# Side-chain replacements in a minibinder for a bacterial ester cyclase

The target is a bacterial ester cyclase: MSSKKIVVQRAVMEIFNKKNLAAIDDFISENIVDHSAPEGLPAGIEGYRMKVTAFVEAFPDLNISYSHQIAEGDMVAGRFTLTGTHKGDFGGIAATGKKISVTGHDQLRVKEEKIAEHWVEMDMLGMMQQLGVIATA

The starting minibinder is: ERITAKEFLDLVFRYAPKDSPFVREILRAIYEQAGGDEEKLRKALLSFMIFFGPEVFPADRPEFRELYEAFRRFLRQR

Folding the sequences together gives this model.
Amino acid sequence: MSSKKIVVQRAVMEIFNKKNLAAIDDFISENIVDHSAPEGLPAGIEGYRMKVTAFVEAFPDLNISYSHQIAEGDMVAGRFTLTGTHKGDFGGIAATGKKISVTGHDQLRVKEEKIAEHWVEMDMLGMMQQLGVIATA
Amino acid sequence: ERITAKEFLDLVFRYAPKDSPFVREILRAIYEQAGGDEEKLRKALLSFMIFFGPEVFPADRPEFRELYEAFRRFLRQR
Repeated sequence: MSSKKIVVQRAVMEIFNKKNLAAIDDFISENIVDHSAPEGLPAGIEGYRMKVTAFVEAFPDLNISYSHQIAEGDMVAGRFTLTGTHKGDFGGIAATGKKISVTGHDQLRVKEEKIAEHWVEMDMLGMMQQLGVIATA
Repeated sequence: ERITAKEFLDLVFRYAPKDSPFVREILRAIYEQAGGDEEKLRKALLSFMIFFGPEVFPADRPEFRELYEAFRRFLRQR
């Protein structure tokens, strides 16, 4: 159903692109399983909120847009482009003022109009090169 | 039990790959940029673990169990 893709697109728009962190309660299941979070981070929506907050603080103009999305059953998978300007701490790297544009892929399970499971992989090498932390080839 | 941000940093350094100067460089910069400010160090280390931890320290490897137990203690001391 195309509605699950729309849930994901709206969640990204509100939470990440608009930085409306209150919308986390509207789009994210309390018991979300985030497979890309570090072990030990609080389970569920609390750990998710910590990750989003860190990300938005690092890139206040963060923007995520999907180029491709597919859905089957309750799963949505997508290819996105993430852009932003590095104006806060990211991964322990102090603000560089540099712009990034990298791609990534996510998988999300949508239940009852909320994201219940989350996987993400992102071009971290490309990001580090754009931030000037790693030399370009 | 409690763990200071500096103690947690030292533990993260101990587990960081010896042949990965990138990771060690980030950890060194985290320490230097904090300038003795405990809260700055905590915030930077949290961000490091959030964005680099899963890839650098795969949780399915038993050698990282001590690190992640310390991370849980570190988080409780906000």

All structures and binding effects described here come from computation, and none has been observed in an experiment.

## Step 1: F52N

The binder's Phe52, in helix 3, rests against target Gly91, Ile93, Met124 and Met128. Is the F52N variant a weaker or stronger partner for the target?

Weaker, the prediction says. Asn52 makes a hydrogen bond to the backbone of target Gly91 but gives up the nonpolar contacts. That bond probably cannot repay the loss of a large ring shielding greasy side chains from water.

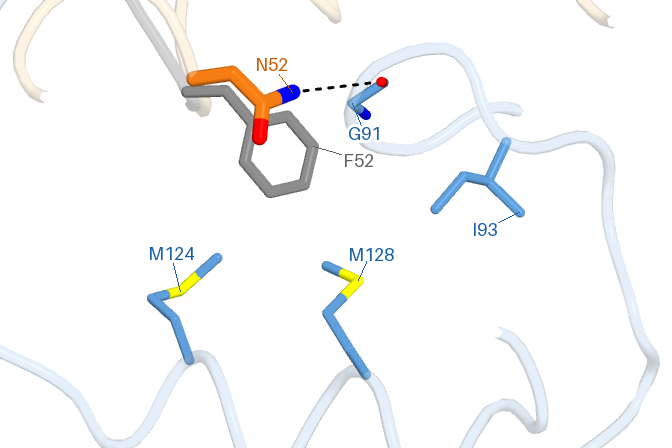
F52N beside target Gly91, Ile93, Met124 and Met128, with the old side chain gray, the new one orange and target residues blue. Only one of the repeated predictions is pictured each time, with dashes for its possible hydrogen bonds; the text goes by what most predictions agree on, which may be fewer bonds.

## Step 2: E55L

The binder's Glu55, also in helix 3, only grazes target Met124. Does binding survive E55L intact?

Yes, it is predicted to be about unchanged. Leu55 finds no lasting contact with the target, so its hydrophobic surface apparently goes unused. The starting design remains the running best.

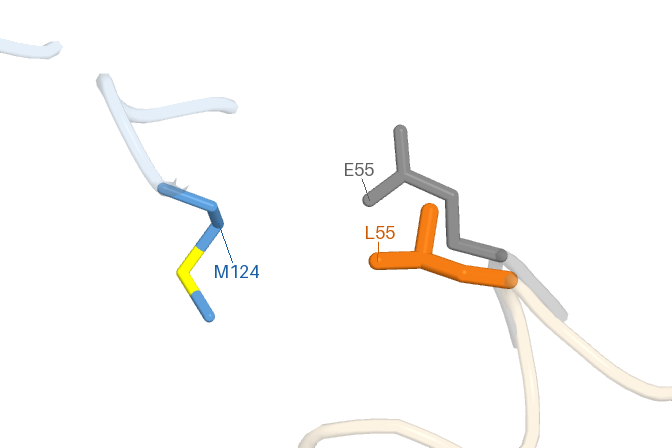
E55L near target Met124.

## Step 3: I26L + K43F + L75Y

Binder Ile26 in helix 2 touches target Ile93, binder Lys43 in helix 3 forms a salt bridge with target Glu57, and binder Leu75 in helix 4 meets target Leu41. True or false: this variant binds less tightly than the running best.

True, it is computed to bind less tightly. Leu26 keeps target Ile93, Phe43 lies against target Asp89, and Tyr75 meets target Pro42, while binder Ile50 picks up target Leu41. Trading a salt bridge for a ring beside a carboxylate may be costly, but the replacements cannot be judged separately.

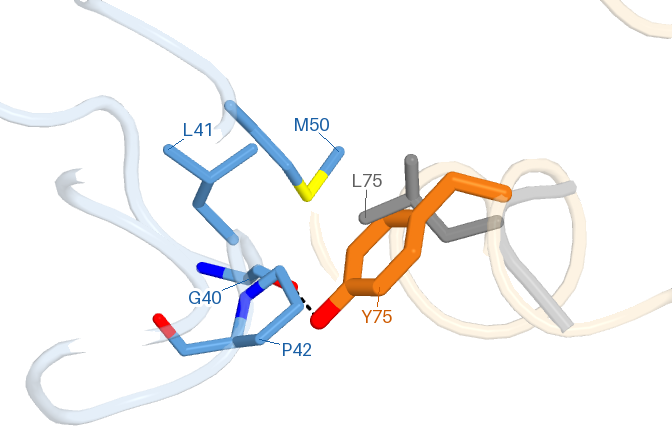
L75Y with target Gly40, Leu41, Pro42 and Met50.

## Step 4: F48A + I50L + Y68F

In the binder, Phe48 skims target Gly91 and Gly92, Ile50 leans on target Lys51, and Tyr68 lies against target Glu39. Is this variant a weaker or stronger partner?

Apparently neither, as modelled, and it is not kept. Ala48 stays marginal, Leu50 turns to target Leu41, and Phe68 retains target Glu39. Elsewhere the binder gains contacts, including with target Leu125 and Ala94, and loses others with target Val133, Ile93 and Met50. These shifts may cancel.

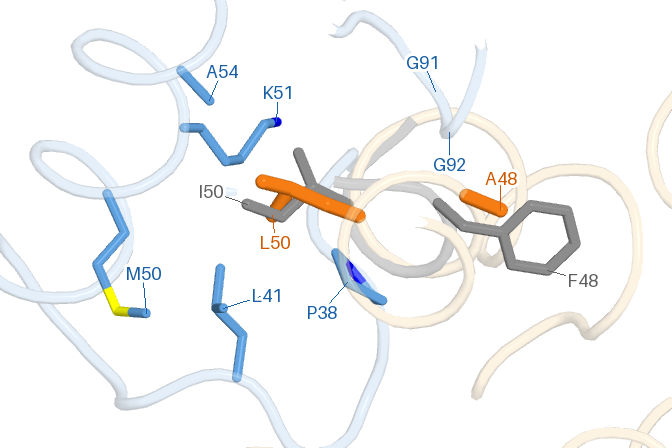
I50L and F48A among target Pro38, Leu41, Met50, Lys51, Ala54, Gly91 and Gly92.

## Step 5: K43R

Binder Lys43 pairs with target Glu57. Does binding survive K43R intact?

Yes, predicted binding holds roughly level, and the running best stands. Arg43 keeps the positive charge, yet loses the salt bridge and merely brushes target Asp89. That particular ion pair therefore seems dispensable.

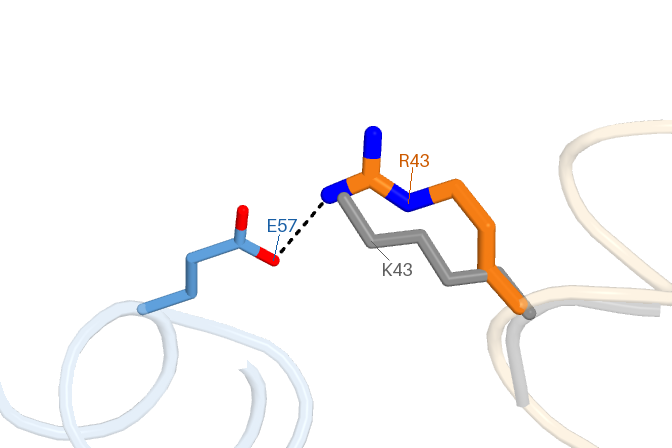
K43R and target Glu57.

## Step 6: F51I + Y68G

Binder Phe51 sits against target Ala54, Phe55, Phe90 and Gly91, while binder Tyr68 touches target Glu39. True or false: this variant binds less tightly than the running best.

False; it is predicted to bind more tightly and becomes the running best. Ile51 reaches the same partners as the ring, and Gly68 has only faint contact with target Glu39 and Gly40. Binder Pro54 gains target Ser36 and Ala37, and binder Ile26 gains target Val133, though some contacts from helices 3 and 4 lapse. Less bulk may let the binder settle differently, with either replacement responsible, or both.

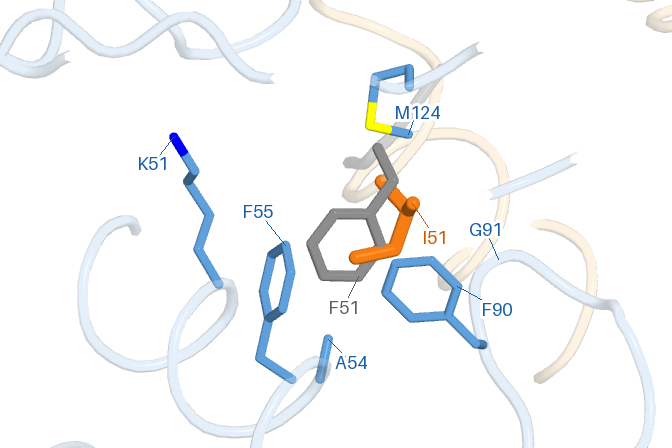
F51I with target Lys51, Ala54, Phe55, Phe90, Gly91 and Met124.

## Step 7: P54A

Binder Pro54, in helix 3, now lies along the target loop of Ser36, Ala37 and Pro38. Is the P54A variant a weaker or stronger partner?

Stronger, by the calculation, so Ala54 is carried forward. It keeps only target Pro38, while binder Ser47 adds a hydrogen bond to the backbone of target Gly92. Alanine restores the backbone NH that proline lacks, so a better-formed helix may underlie the gain.

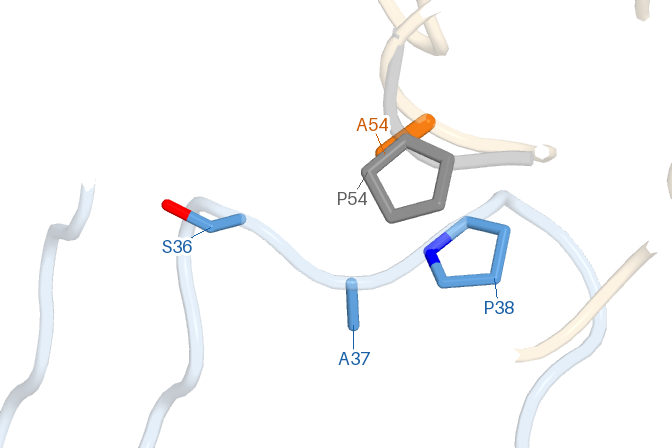
P54A beside target Ser36, Ala37 and Pro38.

## Step 8: F52L

Binder Phe52 still spans target Gly91, Ile93, Met124 and Met128. Does binding survive F52L intact?

No, it is expected to weaken. Leu52 holds on to target Met124 alone. Together with the asparagine result, this suggests that the site needs the reach of a broad ring as well as nonpolar character.

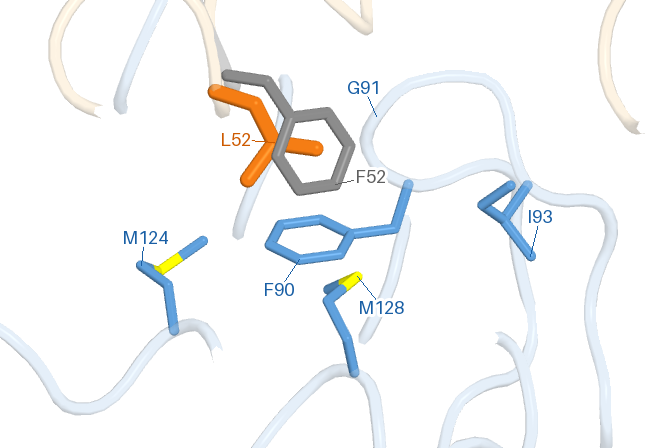
F52L with target Phe90, Gly91, Ile93, Met124 and Met128.

## Step 9: A44S + S47I

In binder helix 3, Ala44 hardly reaches target Gly91 and Gly92. Binder Ser47 hydrogen-bonds to their backbone and to target Asp89. True or false: this variant binds less tightly than the running best.

True, predicted binding is weaker. Ser44 bonds to target Asp89, and Ile47 presses against target Asp89, Phe90 and Gly91. Isoleucine has no hydroxyl to satisfy this loop's polar groups, a plausible cause, although Ser44 may contribute.

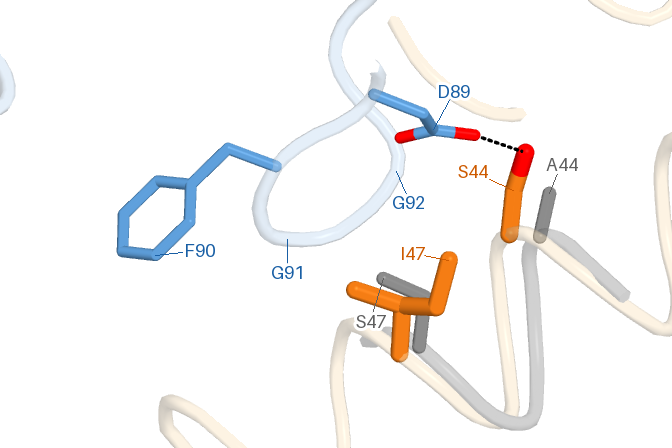
S47I and A44S along target Asp89, Phe90, Gly91 and Gly92.

## Step 10: F52V + A54V + E55P

Binder Phe52 covers target Gly91, Ile93, Met124 and Met128, binder Ala54 touches target Pro38, and binder Glu55 has no persistent partner. Is this variant a weaker or stronger partner for the target?

Much weaker, in the model. Val52 scarcely reaches target Gly91 and Met128, Val54 contacts target Ser36, Ala37 and Pro38, and Pro55 makes no stable contact. Losing the ring probably hurts again, and valine and proline, both poor helix formers, could add to the damage.

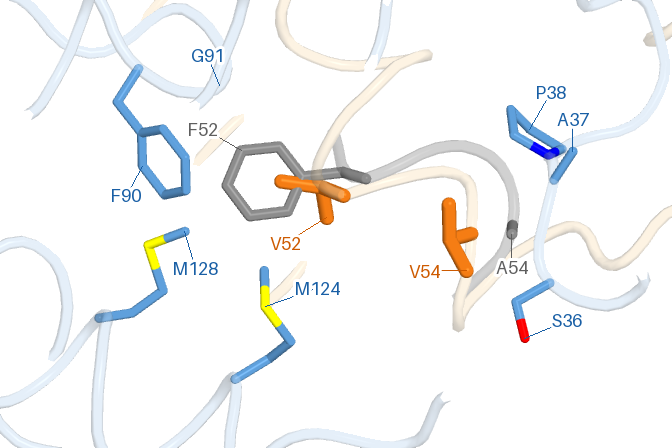
F52V and A54V with target Ser36, Ala37, Pro38, Phe90, Gly91, Met124 and Met128.

## Step 11: I30H + G68R

Binder Ile30, in helix 2, rests on target Gly92, and binder Gly68 lies just within reach of target Glu39 and Gly40. Does binding survive I30H + G68R intact?

No, it is predicted to weaken sharply. Yet His30 hydrogen-bonds to the backbone of target Gly91 and Gly92, Arg68 forms a salt bridge with target Glu39, and binder Leu75 regains target Leu41. The contacts do not explain the decline. One possibility is that the new polar groups pay too much to shed their water.

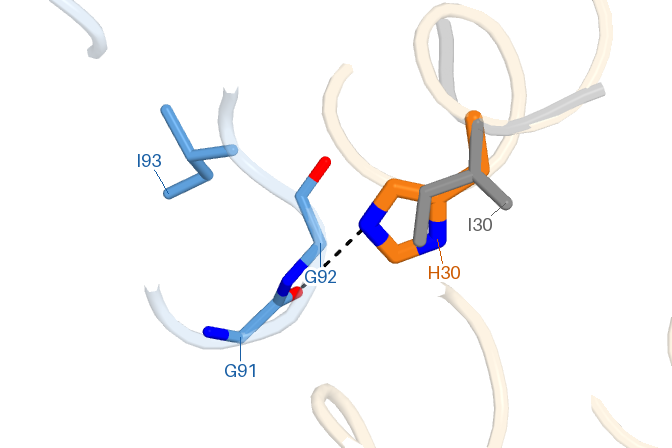
I30H beside target Gly91, Gly92 and Ile93.

## Step 12: A59M + F71M

Ala59, in a binder loop, touches target Glu39, and Phe71, in binder helix 4, lies over target Gly40 and Leu41. True or false: this variant binds less tightly than the running best.

True, and the computed loss is large. Met59 keeps target Glu39, Met71 retains only target Gly40, and binder Leu75 shifts from target Met50 to Leu41. A flexible chain may cover this loop less well than a ring, or Met59 may crowd it.

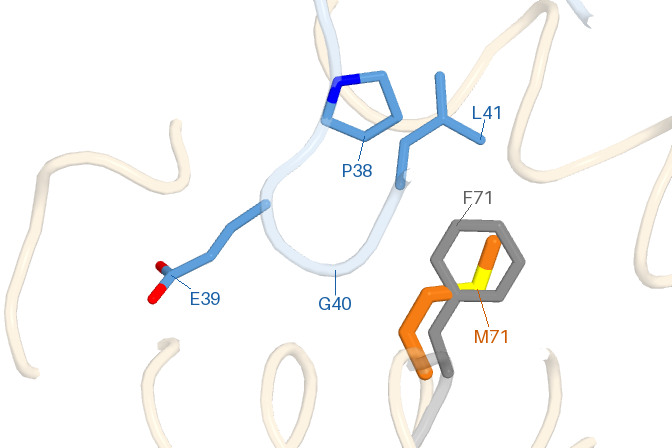
F71M with target Pro38, Glu39, Gly40 and Leu41.

## Step 13: F48T + E55F

Binder Phe48 is only loosely in touch with target Gly91 and Gly92, and binder Glu55 has no regular contact. Is this variant a weaker or stronger partner?

Far weaker, according to the prediction. Thr48 bonds to the backbone of target Gly91 and Phe55 of the binder reaches target Met124, while binder Ile26 loses target Ile93. The new contacts give little warning. A polar residue at 48 or a bulky one at 55 might disturb how helix 3 sits.

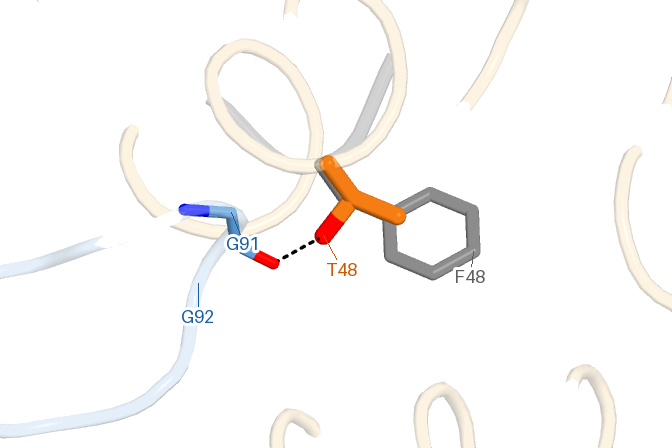
F48T near target Gly91 and Gly92.

## Step 14: A29I + A59S + L67V

Binder Ala29 in helix 2 and Leu67 in helix 4 have no sustained target contact, while binder Ala59 touches target Glu39. Does binding survive these replacements intact?

Yes, and it is predicted to improve, making this the running best. Ile29 grazes target Val133, Ser59 eases away from target Glu39, and Val67 stays out of contact. Binder Gln33 now bonds to the backbone of target Gly92 and Ala94, binder Ile26 trades target Val133 for Met128, and binder Phe52 loses target Ile93. The benefit may be indirect, through a repositioned helix 2, and cannot be assigned to one replacement.

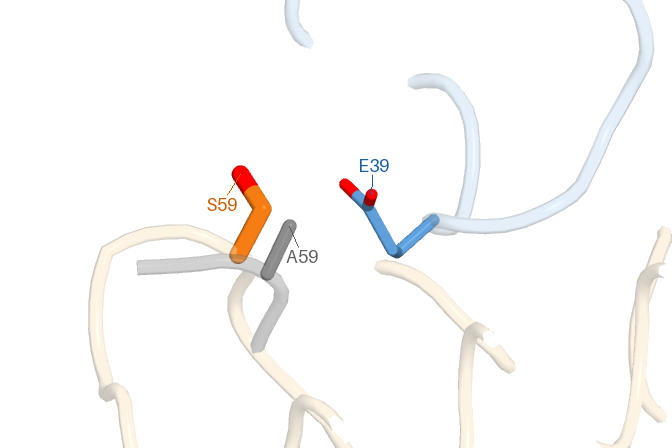
A59S beside target Glu39.

## Step 15: F22M + L46I

Binder Phe22, in helix 2, nestles against target Met128 and Ile134, while binder Leu46 now has no steady partner. True or false: this variant binds less tightly than the running best.

False; modelled binding is roughly equal, and the pair is not adopted. Met22 keeps both partners and adds target Leu125, Ile46 stays out of contact, and binder Ile29 meets target Ile93. This patch seems to accept either large nonpolar side chain.

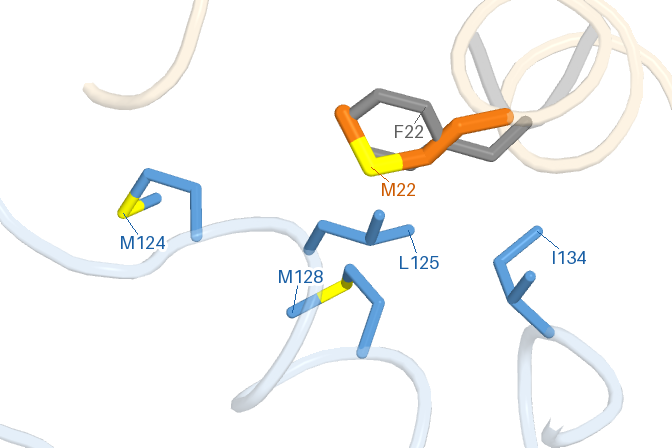
F22M with target Met124, Leu125, Met128 and Ile134.

## Step 16: F48E

Binder Phe48 still just skirts target Gly91 and Gly92. Is the F48E variant a weaker or stronger partner?

Much weaker, the model suggests. Glu48 is equally marginal, and contacts elsewhere shuffle: binder Phe57 gains a backbone hydrogen bond with target Glu39, for example, while binder Ile26 loses target Met128. Since the variant with Ala48 held level and the one with Thr48 fell, polarity seems a likelier problem than lost size. A carboxylate may be especially unwelcome near the loop's carbonyls and target Asp89.

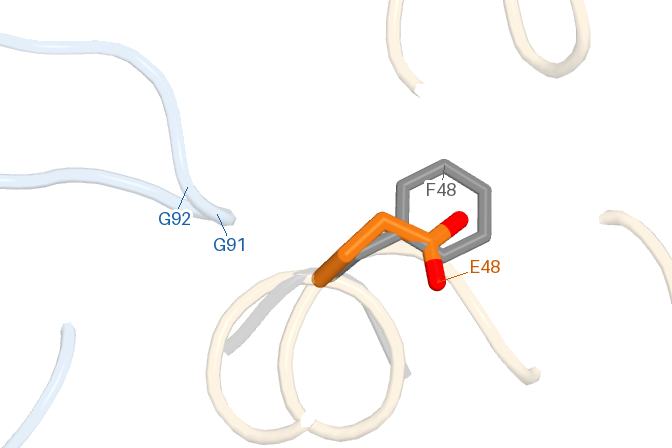
F48E near target Gly91 and Gly92.

## The resulting design

The best design overall comes from step 14 and carries A29I + F51I + P54A + A59S + L67V + Y68G. It is predicted to bind far better than the start, with a confidently modelled interface.

Its sequence is: ERITAKEFLDLVFRYAPKDSPFVREILRIIYEQAGGDEEKLRKALLSFMIIFGAEVFPSDRPEFREVGEAFRRFLRQR

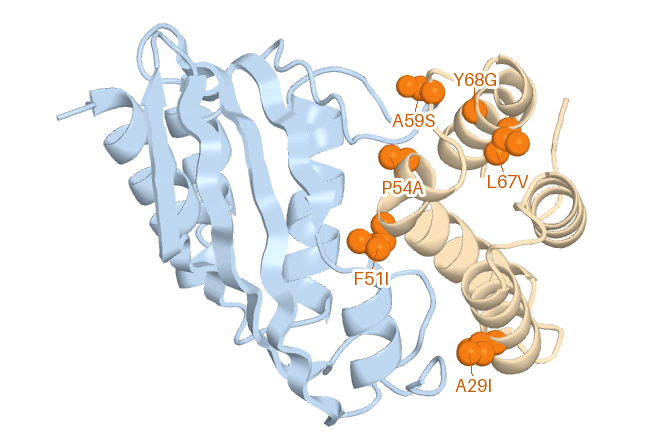
The whole final complex, with the target pale blue, the binder pale orange and side chains that differ from the start as orange spheres.

## What this target wants

The predictions favor a nonpolar centre on helix 3. Binder position 52 does best with phenylalanine, which spans target Gly91, Met124 and Met128, while isoleucine suffices at 51 against target Phe55 and Phe90. From helix 2, hydrophobic side chains at 22 and 26 cover target Ile93, Met128 and Ile134.

Around that centre, the favored design uses binder Ser47 and Gln33 to hydrogen-bond with the target loop from Asp89 to Ala94. Along the target loop from Ser36 to Pro42, alanine is preferred to proline at binder position 54, and binder Phe71, Leu75 and Arg72 supply nonpolar cover and a salt bridge to target Glu39. Small residues at binder positions 59 and 68 accompany gains, though only in combinations.

The predictions argue against shrinking binder Phe52 or putting glutamate at 48 and, less certainly, against threonine at 48 or removing the Ser47 hydroxyl or Phe71 ring. They also caution against adding hydrogen bonds or salt bridges for their own sake, since several variants gain them and still lose predicted affinity.